The target is a DNA-directed RNA polymerase from an Altiarchaeota archaeon, possibly just one domain of it.

Target sequence: MDVKVVEKKKDSVEIEFTEKEIPIALVGVLQNAGVDAYWHEPHPLKQGFRIHVDSQNPMDEVKKAVKTLDSDVESLKKAIEEKLK

Starting nanobody, numbered sequentially along the chain: QVQLQESGGGLVQAGGSLRLSCAASGRGASRANIGWFRQAPGKEREFVATIIARDGSTYYTDSVKGRFTISRDNAKNTVYLQMNSLKPDDTAVYYCAAVYSGGYIVTDPDDYLYWGQGTQVTVSS

Predicted structure:
């Protein structure tokens, strides 16, 4: 999965992903933290999915959301492993 | 995260009307776009209508245009689906769902993040 920052402003950022599952999940984490964010597919006929994040510190909010998602995935792994025992 | 609860389903004769409600709660619910989907027995879940949170714009699948109206009460954080001129083919379990897609319309059910439990609509001839 490739990731690139495609737009960076004082109070917003857009980040592009090659797959849609991570962008959708990150936006969910951001919104649950009170951060205004959304995802979109800028070119439906091209590969590429973007998140748009509005914040006074948008890259910091994205970094926090990635850490939260990583922790959520780790918790899921433990729960699945326990049930497969 | 967003919790969704549908209500208002039931049995109605063809040509009748029903109004479905989708009550949304939880952090970020007011910023989520809400869509209605339906699933008839043995069929895949299909898109019905959506309303965009930021500007109230709406989009409908062709088979319901002119008969169904989606609307939002922001004070109650509730989305409604007014269903008029109902046909037996409208019989299904109706689900509301939420997605954070900004001003962009999303019709693929696999892209919606949160789902309600569904409400049954049965249209008799």
């Amino acid at each position: 999965m490739d990731v690139k920052v495609v737009e960076k402003k004082k109070d917003s950022v857009e980040i592009e992903f090659t797959e849609k599952e991570i962008p959708i999940a990150l936006v969910g984490v951001l919104q649950n933290a009170g951060v205004d964010a959304y995802w979109h597919e800028p070119h439906p006929l091209k590969q590429g999915f973007r998140i748009h994040v509005d914040s006074q510190n948008p890259m910091d909010e994205v970094k926090k959301a990635v850490k939260t998602l990583d922790s959520d995935v780790e918790s899921l792994k433990k729960a699945i492993e326990e049930k497969l025992k | 995260q967003v919790q969704l609860q549908e209500s208002g389903g039931g049995l109605v004769q063809a040509g009748g009307s029903l109004r479905l409600s989708c009550a949304a709660s939880g952090r970020g619910a007011s910023r989520a776009n809400i869509g209605w989907f339906r699933q008839a027995p043995g069929k895949e879940r299909e898109f019905v209508a959506t309303i965009i949170a930021r500007d109230g714009s709406t989009y409908y699948t062709d088979s319901v245009k002119g008969r169904f109206t989606i609307s939002r009460d922001n004070a109650k954080n509730t989305v409604y689906l007014q269903m008029n001129s109902l046909k037996p083919d409208d019989t299904a379990v109706y689900y509301c769902a939420a997605v954070y897609s900004g001003g962009y319309i999303v019709t693929d059910p696999d892209d919606y993040l949160y789902w309600g439990q569904g409400t049954q609509v049965t249209v008799s001839s």

Every structure and effect described here is computed, with outcomes resting on how a predicted interface is rated rather than on measurement.

## Mutant 1: S101K/Y104K

S101K/Y104K sharply reduces predicted binding. In the template, the best design so far, CDR3 residue S101 grazes target Y38 and W39, while Y104 packs against target Y38 and H40. The mutant has no reliable pose. Two long, charged side chains may suit this aromatic strand poorly.

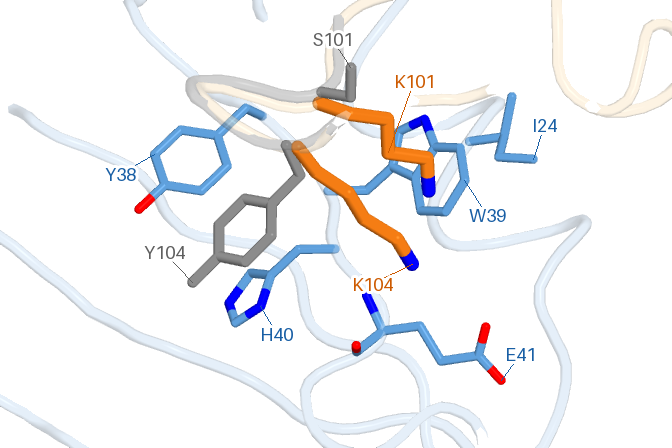
S101K/Y104K overlaid on the template's pose near target Y38, W39 and H40, with old side chains gray, new ones orange and target residues blue. Only one of the repeated predictions is pictured each time, with dashes for its possible hydrogen bonds; the text counts only contacts that most of the models share.

## Mutant 2: D55N/Y100F

With D55N/Y100F, predicted binding is essentially unchanged, and the template stays. Position 55 in CDR2 makes no lasting contact either way. In CDR3, F100 keeps the tyrosine's packing on target V27 and Q31 and its main-chain hydrogen bond to target W39, losing only target G28. The hydroxyl seems dispensable here.

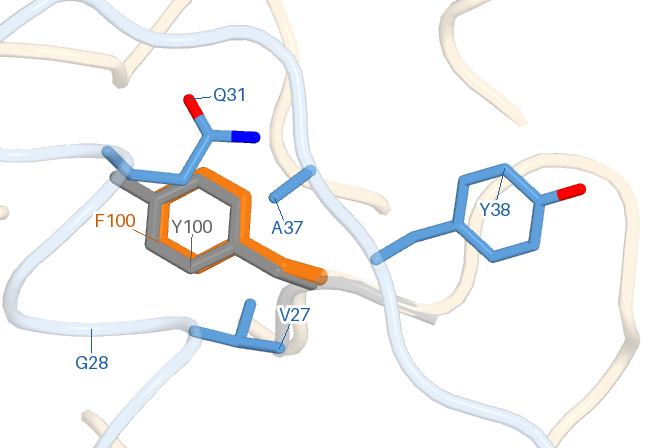
Y100F beside target V27, G28 and Q31.

## Mutant 3: G28S/S101G

Predicted binding is greatly reduced by G28S/S101G. The binder's G28, in CDR1, only brushes target Q31, and S101 is similarly marginal, yet the mutant cannot be placed with confidence. Removing one glycine and adding another could change the conformations both loops prefer.

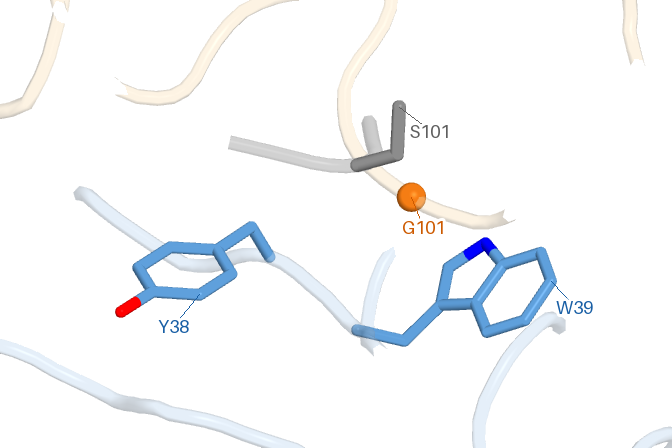
S101G beside target Y38 and W39.

## Mutant 4: S101G/Y114I

S101G/Y114I also leaves predicted binding much reduced, with no dependable pose. Y114 in CDR3 had only skimmed target G28. The swap shared with the previous mutant is S101G, so I suspect glycine loosens the loop next to the target strand, though it is never tested alone.

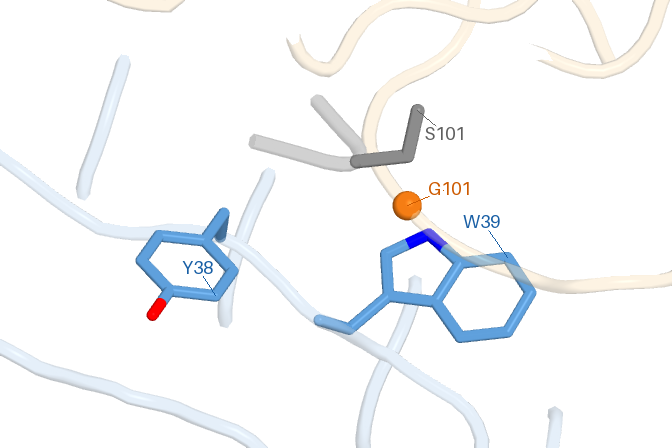
S101G with target Y38 and W39.

## Mutant 5: Y100F/Y104W

For Y100F/Y104W, predicted binding is reduced. F100 again gives up target G28, and W104 packs on target Y38 and H40 as the tyrosine did. Meanwhile, binder R31 in CDR1 stops packing on target Q31. The larger ring finds no new partner and may nudge the nanobody out of position.

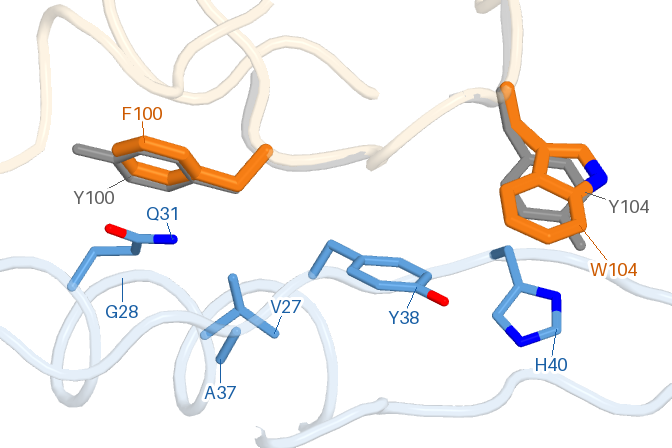
Y100F/Y104W among target V27, Q31, Y38 and H40.

## Mutant 6: Y100F/D111L

Y100F/D111L reduces predicted binding, with F100 behaving as before. D111 in CDR3 packs on target K20 and W39 and forms a salt bridge with that lysine. Leucine retains the packing and reaches target F49 but cannot pair with the charge. Since Y100F was tolerated earlier, the lost bridge is the likelier cause.

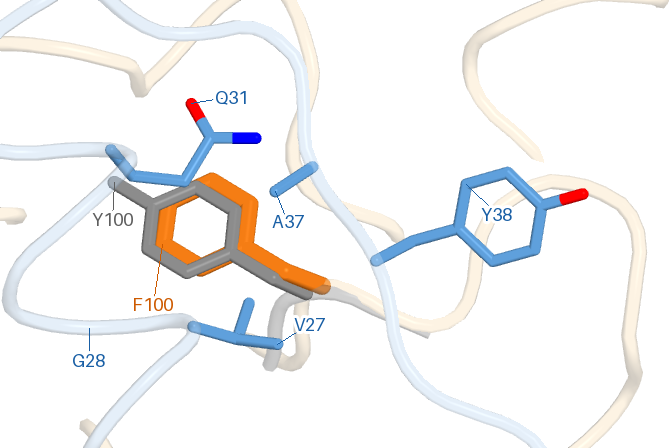
Y100F near target V27, G28 and Q31.

## Mutant 7: Y100V/D111P

A large reduction in predicted binding follows Y100V/D111P, and no convincing complex emerges. Valine lacks the ring that lies against target V27, G28 and Q31. Proline removes the charge facing target K20 and constrains the CDR3 backbone. Either could be enough.

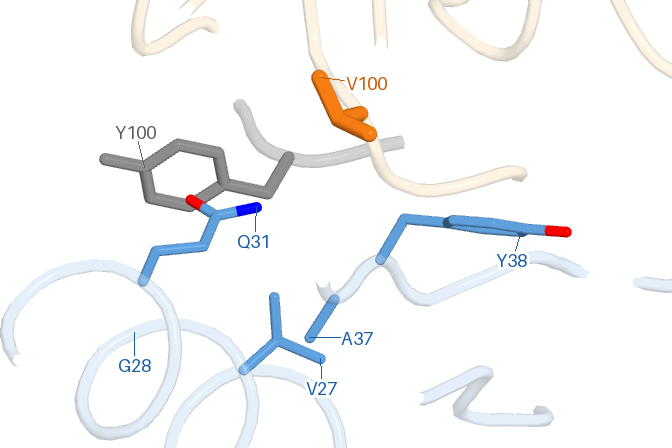
Y100V beside target V27, G28 and Q31.

## Mutant 8: Y104S/Y114K

Y104S/Y114K improves predicted binding and becomes the template. S104 gives up the packing on target Y38 and just grazes target H40, while K114 has no steady partner. Binder S101 now packs on target W39, although Y100 loses target G28. Shedding bulk may let CDR3 settle against the tryptophan, but neither swap can be credited alone.

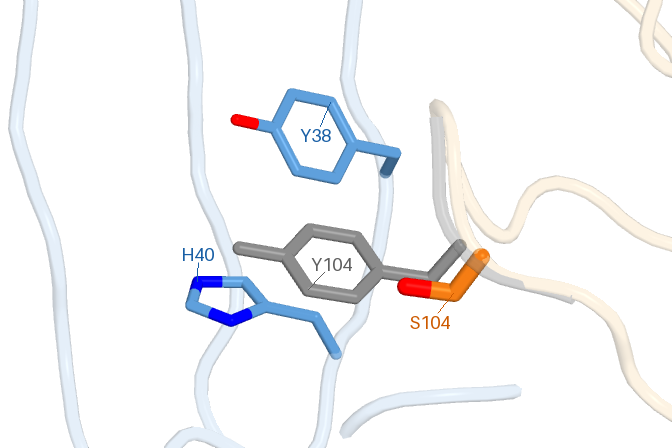
Y104S beside target Y38 and H40.

## Mutant 9: V106I/D111W

With V106I/D111W, predicted binding is severely reduced and the pose becomes uncertain. In the template, CDR3 residue V106 rests on target W39, and D111 contacts target K20, I24 and W39. Both swaps add bulk around the same tryptophan, and D111W removes the salt bridge, so crowding and lost charge are both plausible causes.

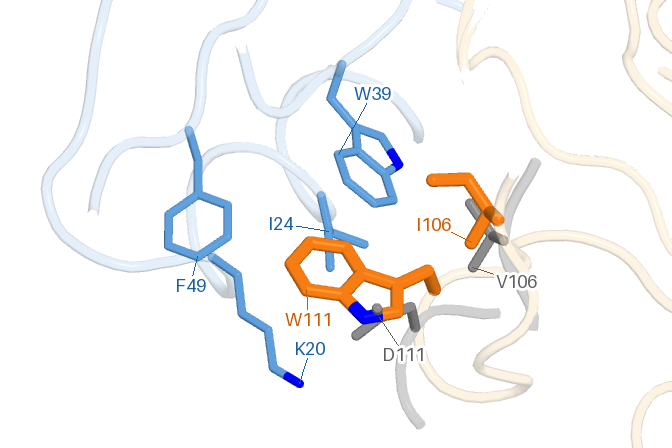
V106I/D111W among target K20, I24, W39 and F49.

## Mutant 10: R27T/L113M

R27T/L113M leaves predicted binding about the same and is not kept. R27 in CDR1 packs on target N32 and A33 and hydrogen-bonds to the latter's backbone; threonine keeps only N32. In CDR3, L113 skims target I24 and G28, whereas methionine packs on that glycine. A loss and a gain may cancel, or both may matter little.

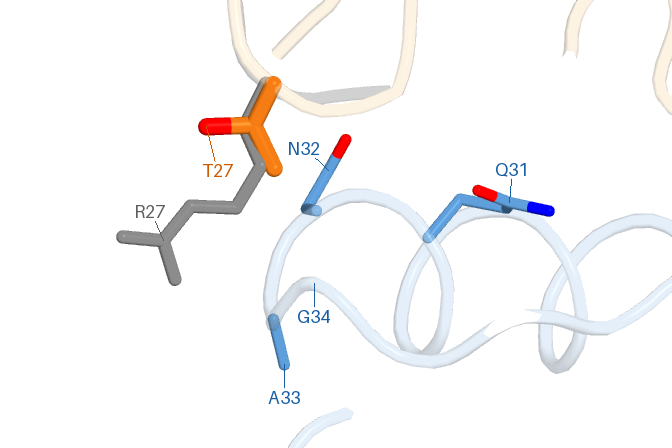
R27T beside target N32 and A33.

## Mutant 11: D108E/L113H

Predicted binding is strongly reduced for D108E/L113H, which yields no trustworthy pose. Both CDR3 residues had been peripheral, D108 near target K20 and L113 near target I24 and G28. A polar ring may suit that nonpolar helix face poorly, but such light contacts do not explain so large an effect.

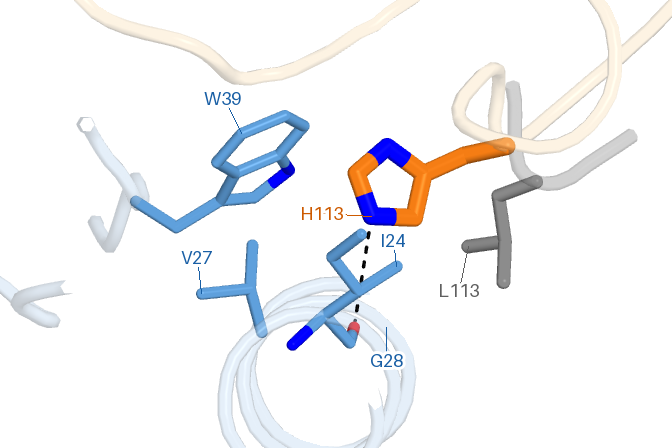
L113H near target I24, V27 and G28.

## Mutant 12: R27H/Y100F

R27H/Y100F reduces predicted binding. H27 leaves target N32 and A33 to hydrogen-bond with target D36 and the G34 backbone. F100 keeps its main-chain bond but trades target V27 for Y38. Binder R31 gains a salt bridge to target D36 while losing its hydrogen bond and packing with target Q31. New contacts from binder S104 and L113 apparently do not compensate for this shift.

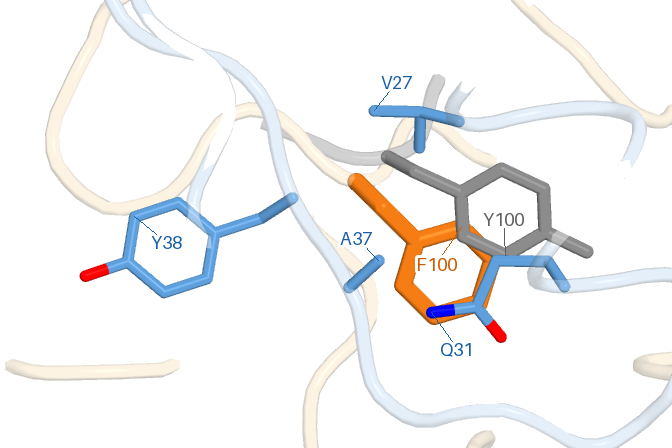
Y100F among target V27, Q31 and Y38.

## Mutant 13: Y100F/L113A

With Y100F/L113A, predicted binding is again reduced. F100 keeps the tyrosine's contacts and adds target Y38, while A113 no longer reaches the helix. Binder R27 stops packing on target N32, and binder R31 again gains a salt bridge to target D36 while losing its packing on target Q31. A weaker hold on the helix may be the common problem.

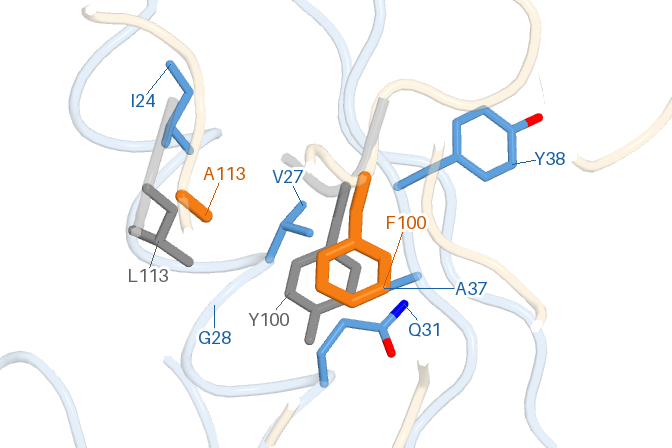
Y100F/L113A with target I24, V27, G28 and Q31.

## Mutant 14: Y100R/S104T

Y100R/S104T reduces predicted binding drastically, leaving no well-defined pose. Arginine puts a flexible, charged chain where a ring covered target V27 and Q31. That seems more disruptive than adding a methyl group to S104, which only brushes target H40, but the effects cannot be separated.

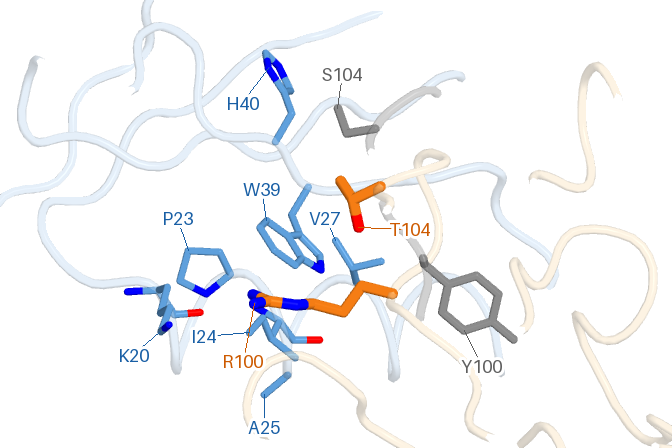
Y100R/S104T overlaid on the template's pose near target I24, V27, W39 and H40.

## Mutant 15: R27L/S101I

For R27L/S101I, predicted binding is heavily reduced, and the nanobody has no clear placement. Leucine cannot make the arginine's hydrogen bond to target A33, though threonine also lost it without evident harm. Isoleucine may be too large for position 101, where serine already packs on target W39.

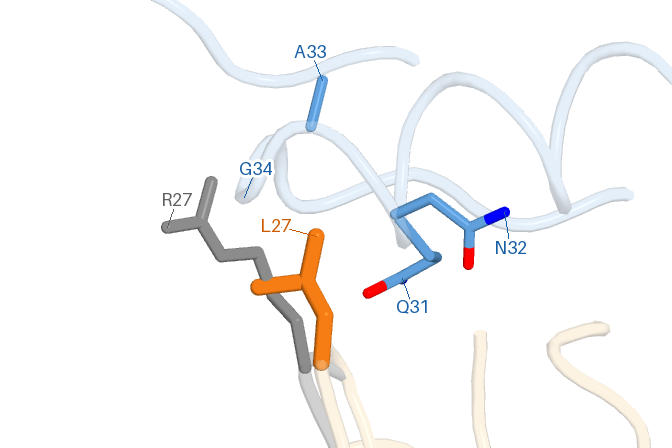
R27L overlaid on the template's pose near target N32 and A33.

## Mutant 16: R27N/S101W

R27N/S101W likewise brings a large reduction in predicted binding, with no credible pose. Asparagine shortens the side chain that reached target N32 and A33. Tryptophan demands far more room than serine beside target W39, making a clash there the more obvious suspect.

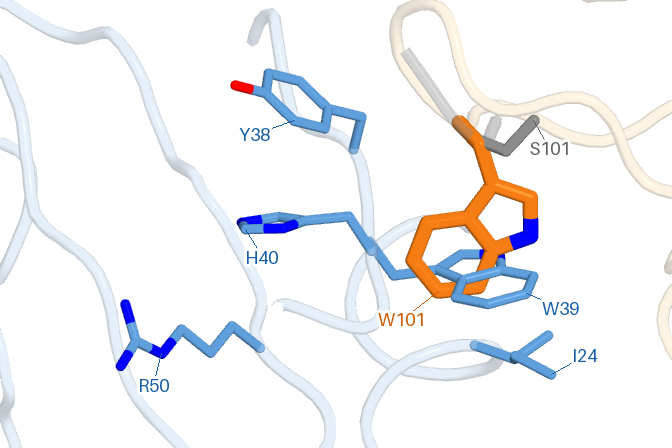
S101W overlaid on the template's pose near target Y38, W39 and H40.

## Mutant 17: R54K/S104R

Predicted binding is sharply reduced with R54K/S104R, and the pose is unresolved. R54 in CDR2 only skims target Y38, and lysine preserves its charge. S104R places a long cation near target H40. The earlier lysine at 104 also accompanied a steep loss, suggesting that this site disfavors such residues.

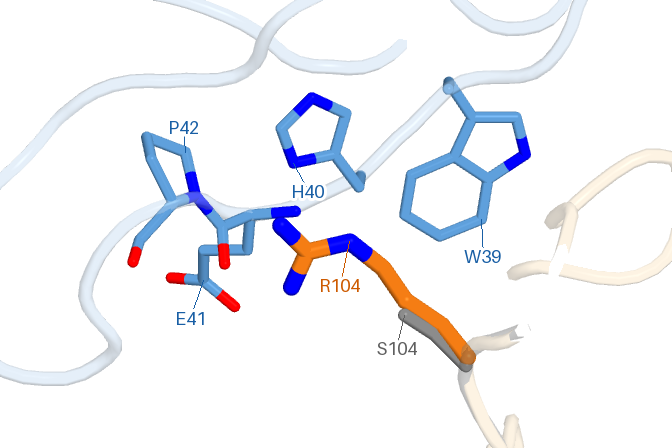
S104R overlaid on the template's pose near target H40, E41 and P42.

## Mutant 18: R27E/S101T

R27E/S101T improves predicted binding, and both swaps are kept. E27 still packs on target N32 and exchanges target A33 for G34. T101 packs on target W39 as serine did, and its extra methyl may fill the space better without isoleucine's bulk. The contacts do not show which swap contributes more.

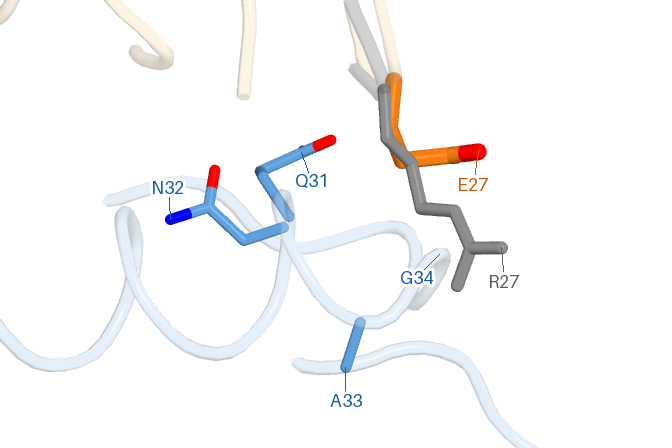
R27E beside target N32, A33 and G34.

## What the predictions favor

The best design overall is mutant 18, carrying R27E/S101T/Y104S/Y114K. Its predicted binding is greatly improved over the start, though the modelled interface is only moderately confident.

Final sequence: QVQLQESGGGLVQAGGSLRLSCAASGEGASRANIGWFRQAPGKEREFVATIIARDGSTYYTDSVKGRFTISRDNAKNTVYLQMNSLKPDDTAVYYCAAVYTGGSIVTDPDDYLKWGQGTQVTVSS

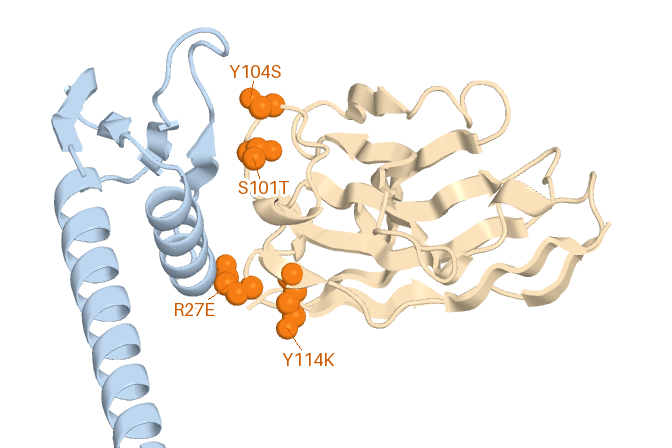
The final complex, with the target pale blue, the binder pale orange and side chains changed from the start as orange spheres.

The predictions favor a CDR3 gathered around target W39. Binder V99 and T101 pack on it, and the aromatic residue at 100, preferably tyrosine, hydrogen-bonds to its backbone while covering target V27 and Q31. D111 touches the same tryptophan and supplies the negative charge for target K20. Binder R31 holds target Q31 and D36, and binder Q1 and E27 meet target N32.

Position 101 appears to want a small hydroxyl-bearing side chain, and 104 does best as serine, in a design that also has K114. The changes to avoid are glycine or large residues at 101, long cations at 104, nonaromatic residues at 100, loss of the acid at 111, and anything that draws binder R31 off target Q31. Because all swaps came in pairs, these preferences remain inferences.